Designing a minibinder for an S24 family peptidase

The target is an S24 family peptidase from Neisseriaceae, possibly a single domain of it: MVKVRGDSMRGVLENDDTILVDHTQITPTDDIYAIRLGDEVFVKRIQRLPNKLRVVSVNPDYEPFEIDLSDDNSNFSIIGKVVWLGRVL

The starting binder has 88 residues: SLRMRKELAAKVMKGYVKQKYGIDIDIERDIDVKQDPDDPDILNIDIDNTGSKQPLSIKKKAKITFEKDGDGNTLQIMTIKLQTVYLN

Modelled complex:
């Protein structure tokens, strides 16, 4: 397992950090969200564009991608907005 | 383990309430965490400091679930749904 792939949010989130996601805030704004792609959950910055969302990692070494909101075949969904983060000891 | 998840949930809620409302609640006195009777992956949280002599009070209910990070990280991802409790 290559651990480097787990650093897409380096500088904002680290391993063993805890985040709290507010499931009632699923309308995307330009902020950090937990999203579901297929069966997997990711924490990403979302940028709102006309008819599209740009999904951006905090780490600039990772390329952003876009989700077409006009396409209803998406295996994409927004779980909710990240409203708290911290390292709990 | 369920005990560890309950402890984590209580600590996170204390931090969140302080950040959002400026209220420093006591985990043992003010927070009750129970596993949902119908779904073992849900924790029901009752937050209530109205019985204490604090200058600011809060009474809320929340449901928390845990998610795995798809990037292979060891992040603890807790999803919350706050519920408004009307007492008056």
């Amino acid at each position: 397992m290559v651990k480097v792939r787990g650093d897409s949010m380096r500088g904002v989130l680290e391993n063993d950090d805890t985040i709290l996601v507010d499931h009632t805030q699923i309308t995307p704004t330009d902020d950090i969200y937990a999203i579901r792609l297929g069966d997997e959950v990711f924490v990403k910055r979302i940028q709102r564009l006309p008819n599209k969302l740009r999904v951006v990692s905090v780490n600039p070494d990772y390329e952003p991608f876009e989700i077409d909101l006009s396409d209803d075949n998406s295996n994409f969904s927004i779980i909710g907005k990240v409203v708290w983060l911290g390292r709990v000891l | 383990s369920l005990r560890m998840r309950k402890e984590l949930a209580a600590k996170v809620m204390k931090g969140y309430v302080k950040q959002k409302y400026g209220i420093d609640i006591d985990i043992e006195r003010d927070i009750d965490v129970k596993q949902d009777p119908d779904d073992p992956d849900i924790l029901n949280i009752d937050i209530d400091n109205t019985g204490s002599k604090q200058p600011l009070s809060i009474k809320k209910k929340a449901k928390i679930t845990f998610e795995k990070d798809g990037d292979g990280n060891t992040l603890q991802i807790m999803t919350i749904k706050l519920q408004t409790v009307y007492l008056n």

The site on the target includes strand residues T18 to D22, R36, E40 to F42, V83 and W84, and loop residues L13 to D17, H23, T24, D39, V88 and L89.

All structures and mutation effects here are inferred by computation, and none is measured. Each design mutates the parent sequence, meaning the best binder so far. The starting binder has no reliably modelled placement on the target.

What does V12E do in the first helix, where valine has no contacts that can yet be assigned? Prediction: the mutation is deleterious and is dropped. The binder's placement stays uncertain, so contacts cannot explain the result.

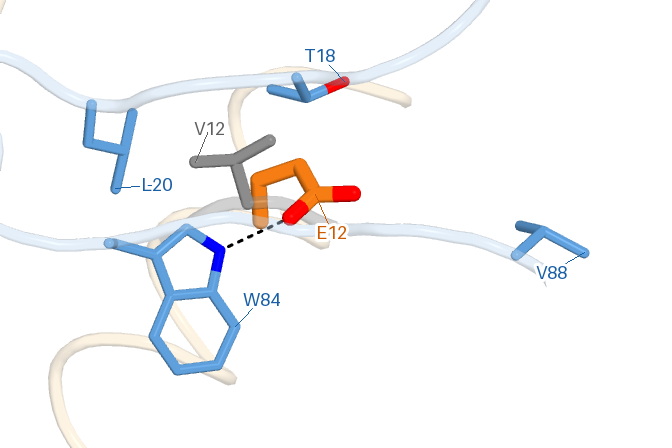
V12E near target T18, L20, W84 and V88, with the old side chain gray, the new one orange and target residues blue. Here and below, any dashes link polar atoms that lie close in one sampled model; the text counts only contacts that most of the models share.

How about Q19L, which makes another residue of that helix hydrophobic, again with no known partners? Prediction: this design is expected to be a weaker binder, so Q19 stays. There is still no trustworthy complex from which to read a cause.

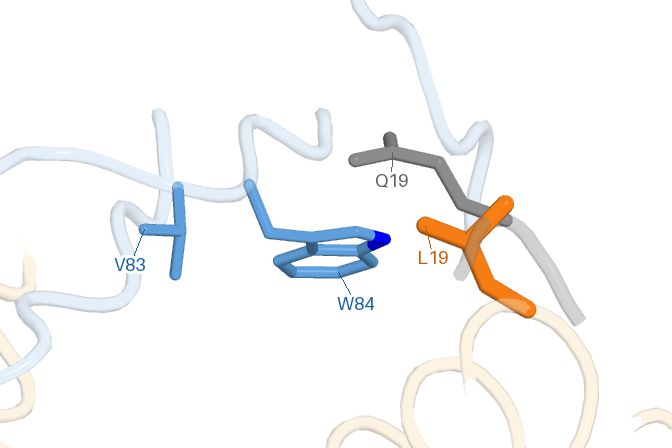
Q19L with target V83 and W84.

What happens when K60A trims a third-strand lysine, whose contacts are also unknown? Prediction: the design is expected to be a much stronger binder and becomes the parent sequence. The complex now takes a definite shape, yet A60 makes no consistent contact with the target. The benefit is presumably indirect, perhaps through how the binder folds.

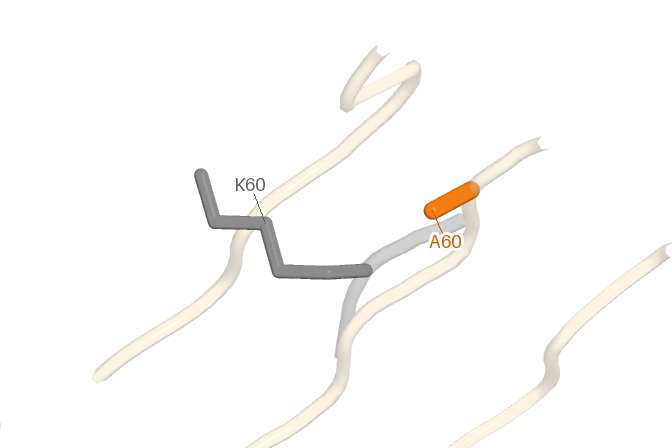
K60A, with the old binder overlaid on the new pose and no target residue close enough to show.

Does Q83R matter, adding charge to a fourth-strand position with no regular target partner? Prediction: it is neutral and is not kept. Arginine finds no partner either.

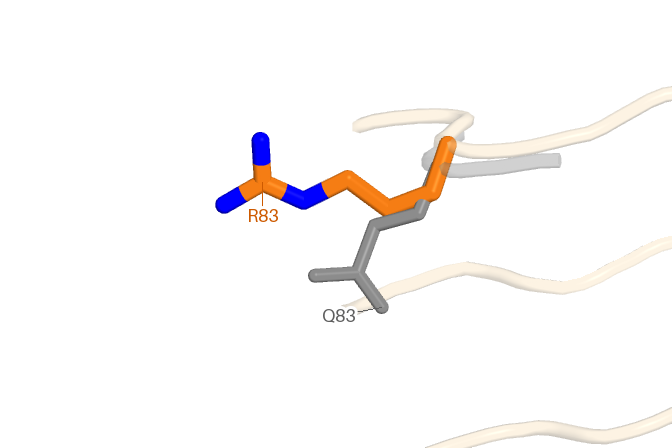
Q83R, with no target residue in range.

And K63R, at a third-strand lysine that does not engage the target? Prediction: the effect is neutral, so lysine stays. Arginine preserves the charge and likewise forms no lasting contact.

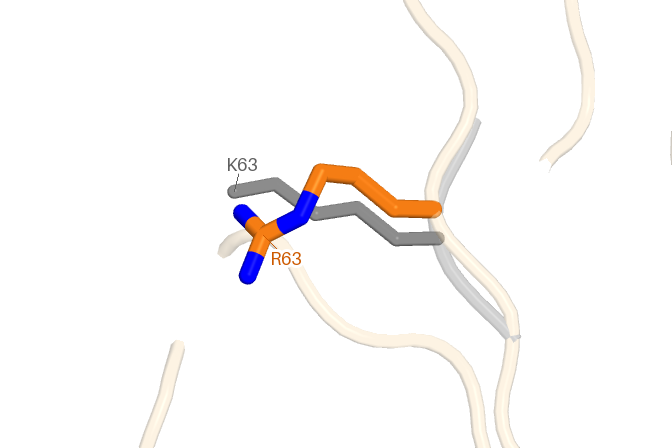
K63R, with no target residue nearby.

What if P37K replaces a rigid loop proline, outside the interface, with flexible lysine? Prediction: expected binding is about unchanged, and the parent sequence stands. K37 also remains outside the interface.

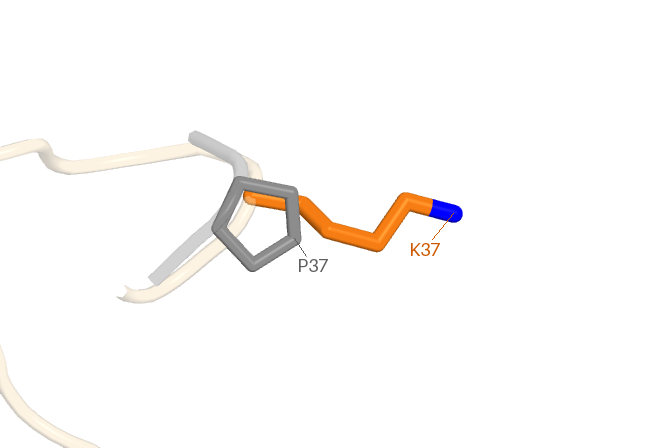
P37K, with no target residue close enough to draw.

In the parent sequence, helix residue V12 rests against target L20 and W84, so what does the slightly larger leucine of V12L do? Prediction: the mutation is strongly deleterious and is discarded. The binder no longer has a reliable placement. Leucine is hydrophobic too, so shape is the likely problem. Both it and the earlier glutamate reach farther than valine, which suggests that this spot suits a compact side chain.

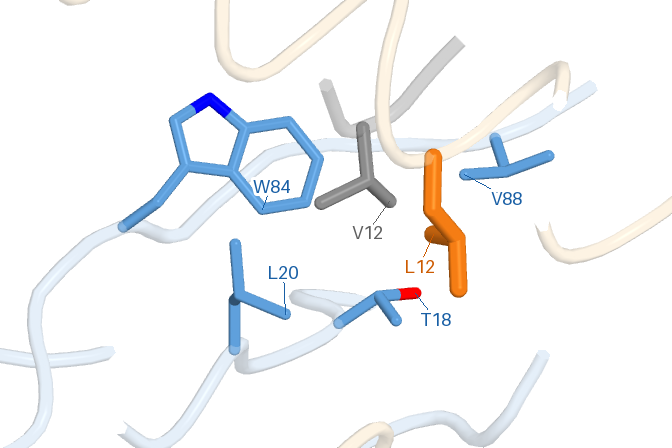
V12L with target T18, L20, W84 and V88.

Fourth-strand I77 lies against target I19, so what follows when I77V removes a methyl group? Prediction: this is expected to be a stronger binder, and it becomes the parent sequence, carrying K60A and I77V. V77 still touches target I19. Valine keeps the branched shape that suits strands and may fit more comfortably, though the unchanged contact does not establish why.

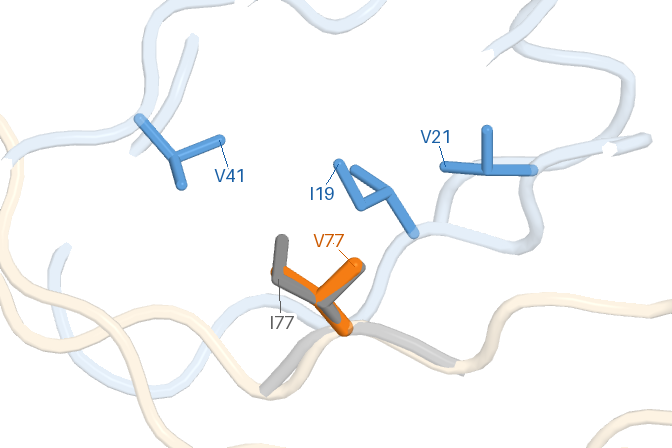
I77V with target I19, V21 and V41.

On the same strand L75 meets target L13, so how does an aromatic ring fare in L75F? Prediction: it is neutral, and leucine is retained. F75 reaches target D17, I19 and V41 as well as L13, but binder K11 loses its hydrogen bond to the backbone of target L89. The gain and loss may offset each other.

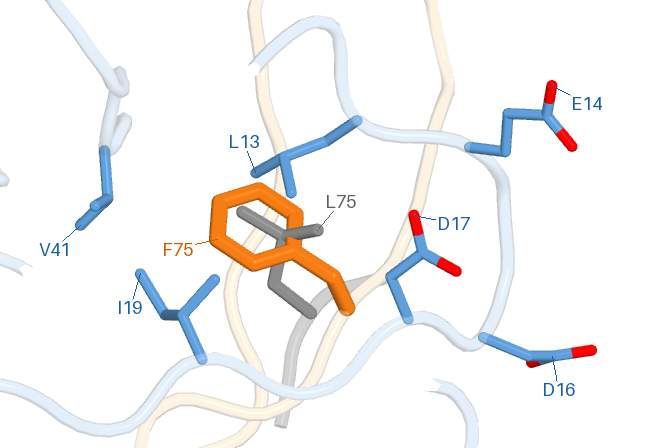
L75F with target L13, D17, I19 and V41 among its neighbours.

What comes of E7A, removing a first-helix charge that has no stable target contact? Prediction: the mutation is neutral and is left behind. Alanine suits helices, but it contributes no contact here either.

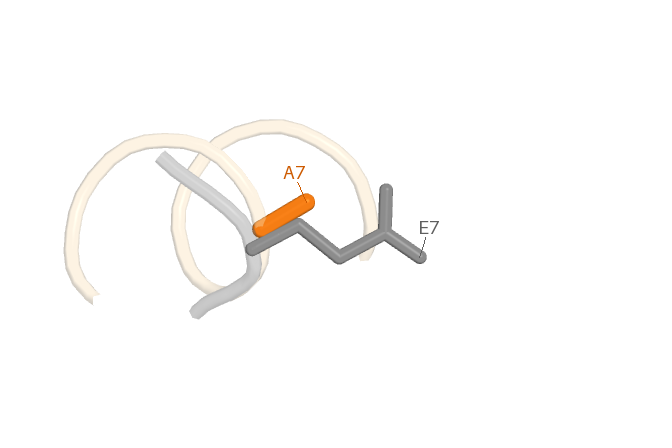
E7A, with no target residue in range.

Q83 still lacks a target partner, so what does Q83R do now that V77 is present? Prediction: it is again neutral and is not adopted. R83 remains unengaged.

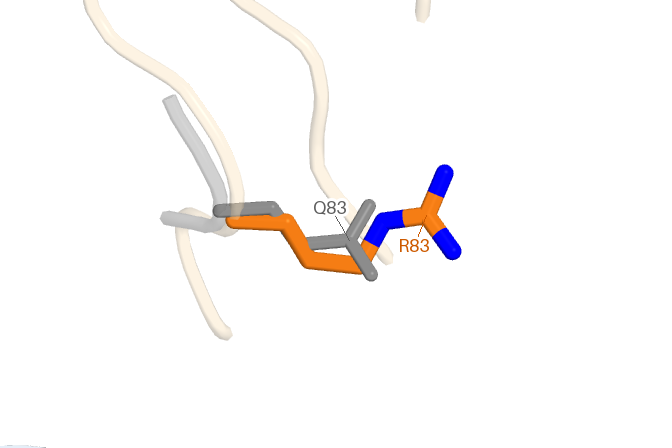
Q83R in the V77 background, with no target residue nearby.

Fourth-strand K81 leans on target T24, so what does K81L change? Prediction: the design is expected to bind about as well, and K81 stays. Leucine keeps the contact with target T24, suggesting that it depends on the side chain's carbons more than its charge.

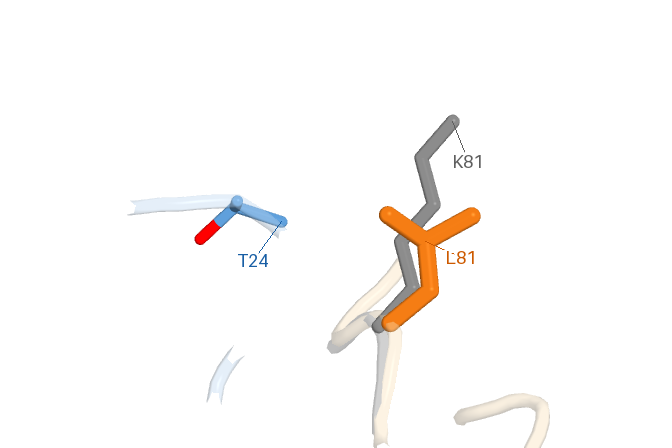
K81L with target T24.

Third-strand E67 forms a salt bridge with target R36 and touches target V41, so what happens when E67R reverses its charge? Prediction: a weaker binder is expected, and glutamate stays. R67 keeps the contact with target V41 and hydrogen-bonds to the backbone of target D39, while binder L75 gains a contact with target D17. However, R67 puts positive charge beside target R36, and binder K68 loses its backbone hydrogen bond with target V41. Repulsion and loosened strand pairing probably outweigh the gains.

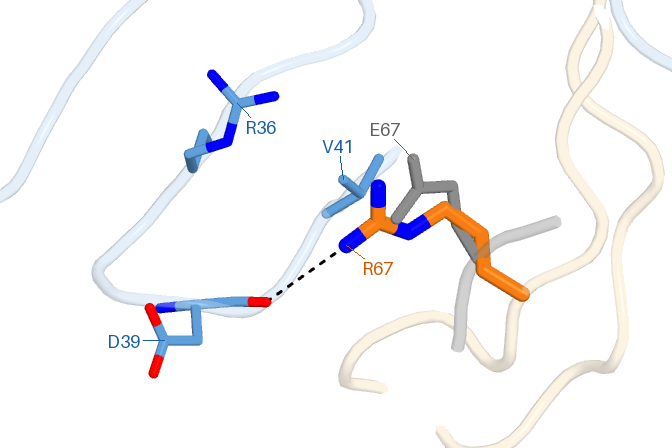
E67R with target R36, D39 and V41.

How does K63R fare in the current parent sequence, where K63 is still free of the target? Prediction: it is neutral once more and is set aside. Arginine again picks up no dependable contact.

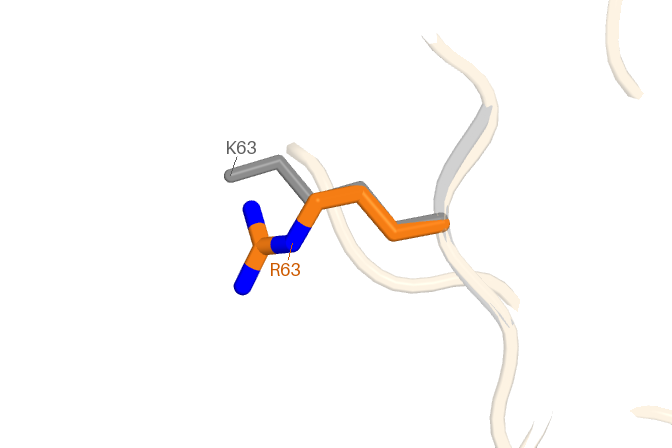
K63R in the V77 background, with no target residue in range.

First-helix G15 only grazes target W84, so what does the added methyl group of G15A do? Prediction: the outcome is neutral, and glycine remains. A15 sits more fully against target W84, but this small addition apparently counts for little.

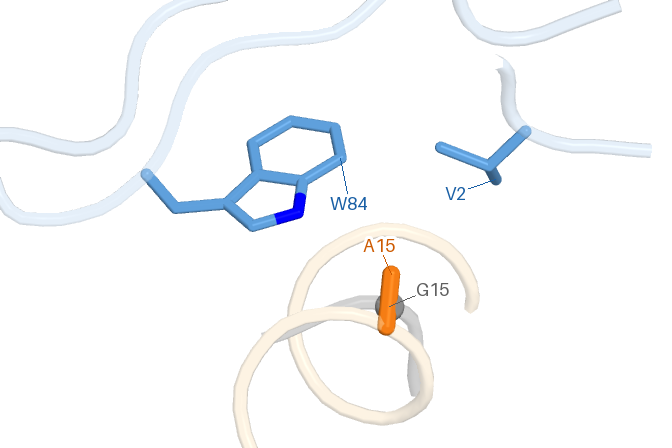
G15A with target V2 and W84.

What about L82N, which makes a fourth-strand residue polar where it just brushes target T24? Prediction: expected binding hardly moves, and leucine is kept. N82 is equally marginal, and binder K81 loses its contact with target T24, suggesting that this end of the interface contributes little.

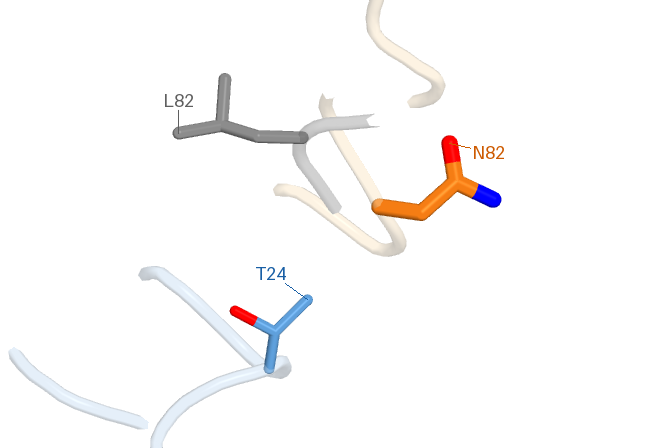
L82N with target T24, the old binder overlaid on the new pose.

Third-strand D69 lightly touches target E40 and V41, so what does lengthening it with D69E achieve? Prediction: this is neutral, and the parent sequence is unchanged. E69 also skims target L13, but the charge is the same and all its contacts remain slight.

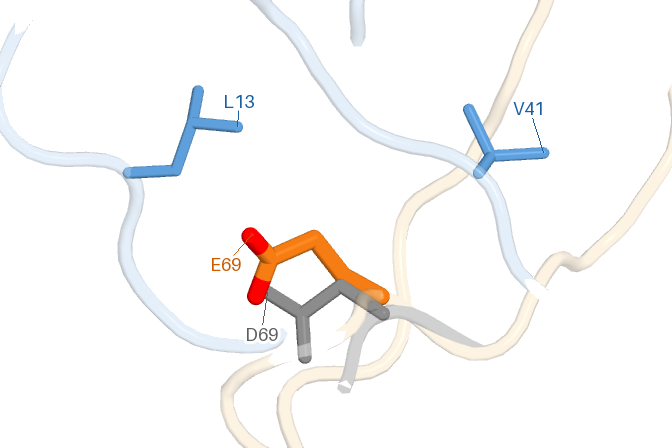
D69E with target L13 and V41.

The best design carries K60A and I77V, has a confidently modelled interface, and is expected to be a much stronger binder than the start: SLRMRKELAAKVMKGYVKQKYGIDIDIERDIDVKQDPDDPDILNIDIDNTGSKQPLSIKAKAKITFEKDGDGNTLQVMTIKLQTVYLN

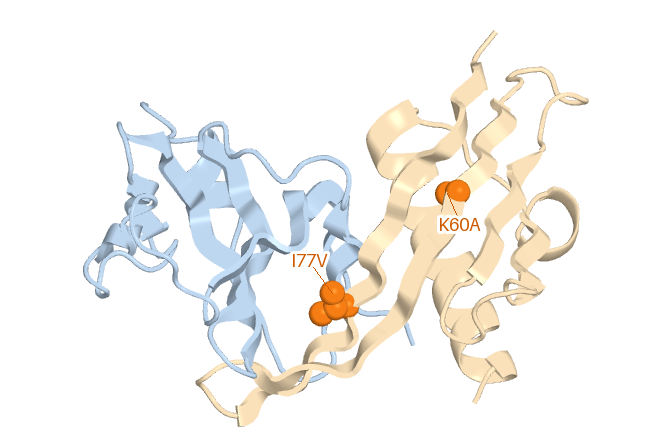
The final complex, with the target pale blue, the binder pale orange and the side chains that differ from the start as orange spheres.

The predictions favor a binder that pairs with the target's backbone. Binder T74, Q76, M78 and I80 form backbone hydrogen bonds along target D16 to H23, and binder K68 pairs with target V41. Along the fourth strand, Q76 also hydrogen-bonds to target T18, while hydrophobic L75 meets target L13, and M78 and I80 meet target L20. At position 77, against target I19, valine is preferred to isoleucine.

The first helix covers a hydrophobic patch, with V12 and Y16 on target L20 and W84, and L8 and K11 on target V88. Position 12 favors compact valine over leucine or glutamate. Position 19 favors glutamine over leucine, plausibly because it can hydrogen-bond to the backbone of target V83. Position 67 favors an acidic side chain opposite target R36, and position 60 favors alanine over lysine despite lacking a steady contact.

The changes to avoid are a longer side chain at binder position 12, loss of the polar group at 19 and positive charge at 67. Extra contact alone, as at binder positions 15 and 75, brings no predicted gain.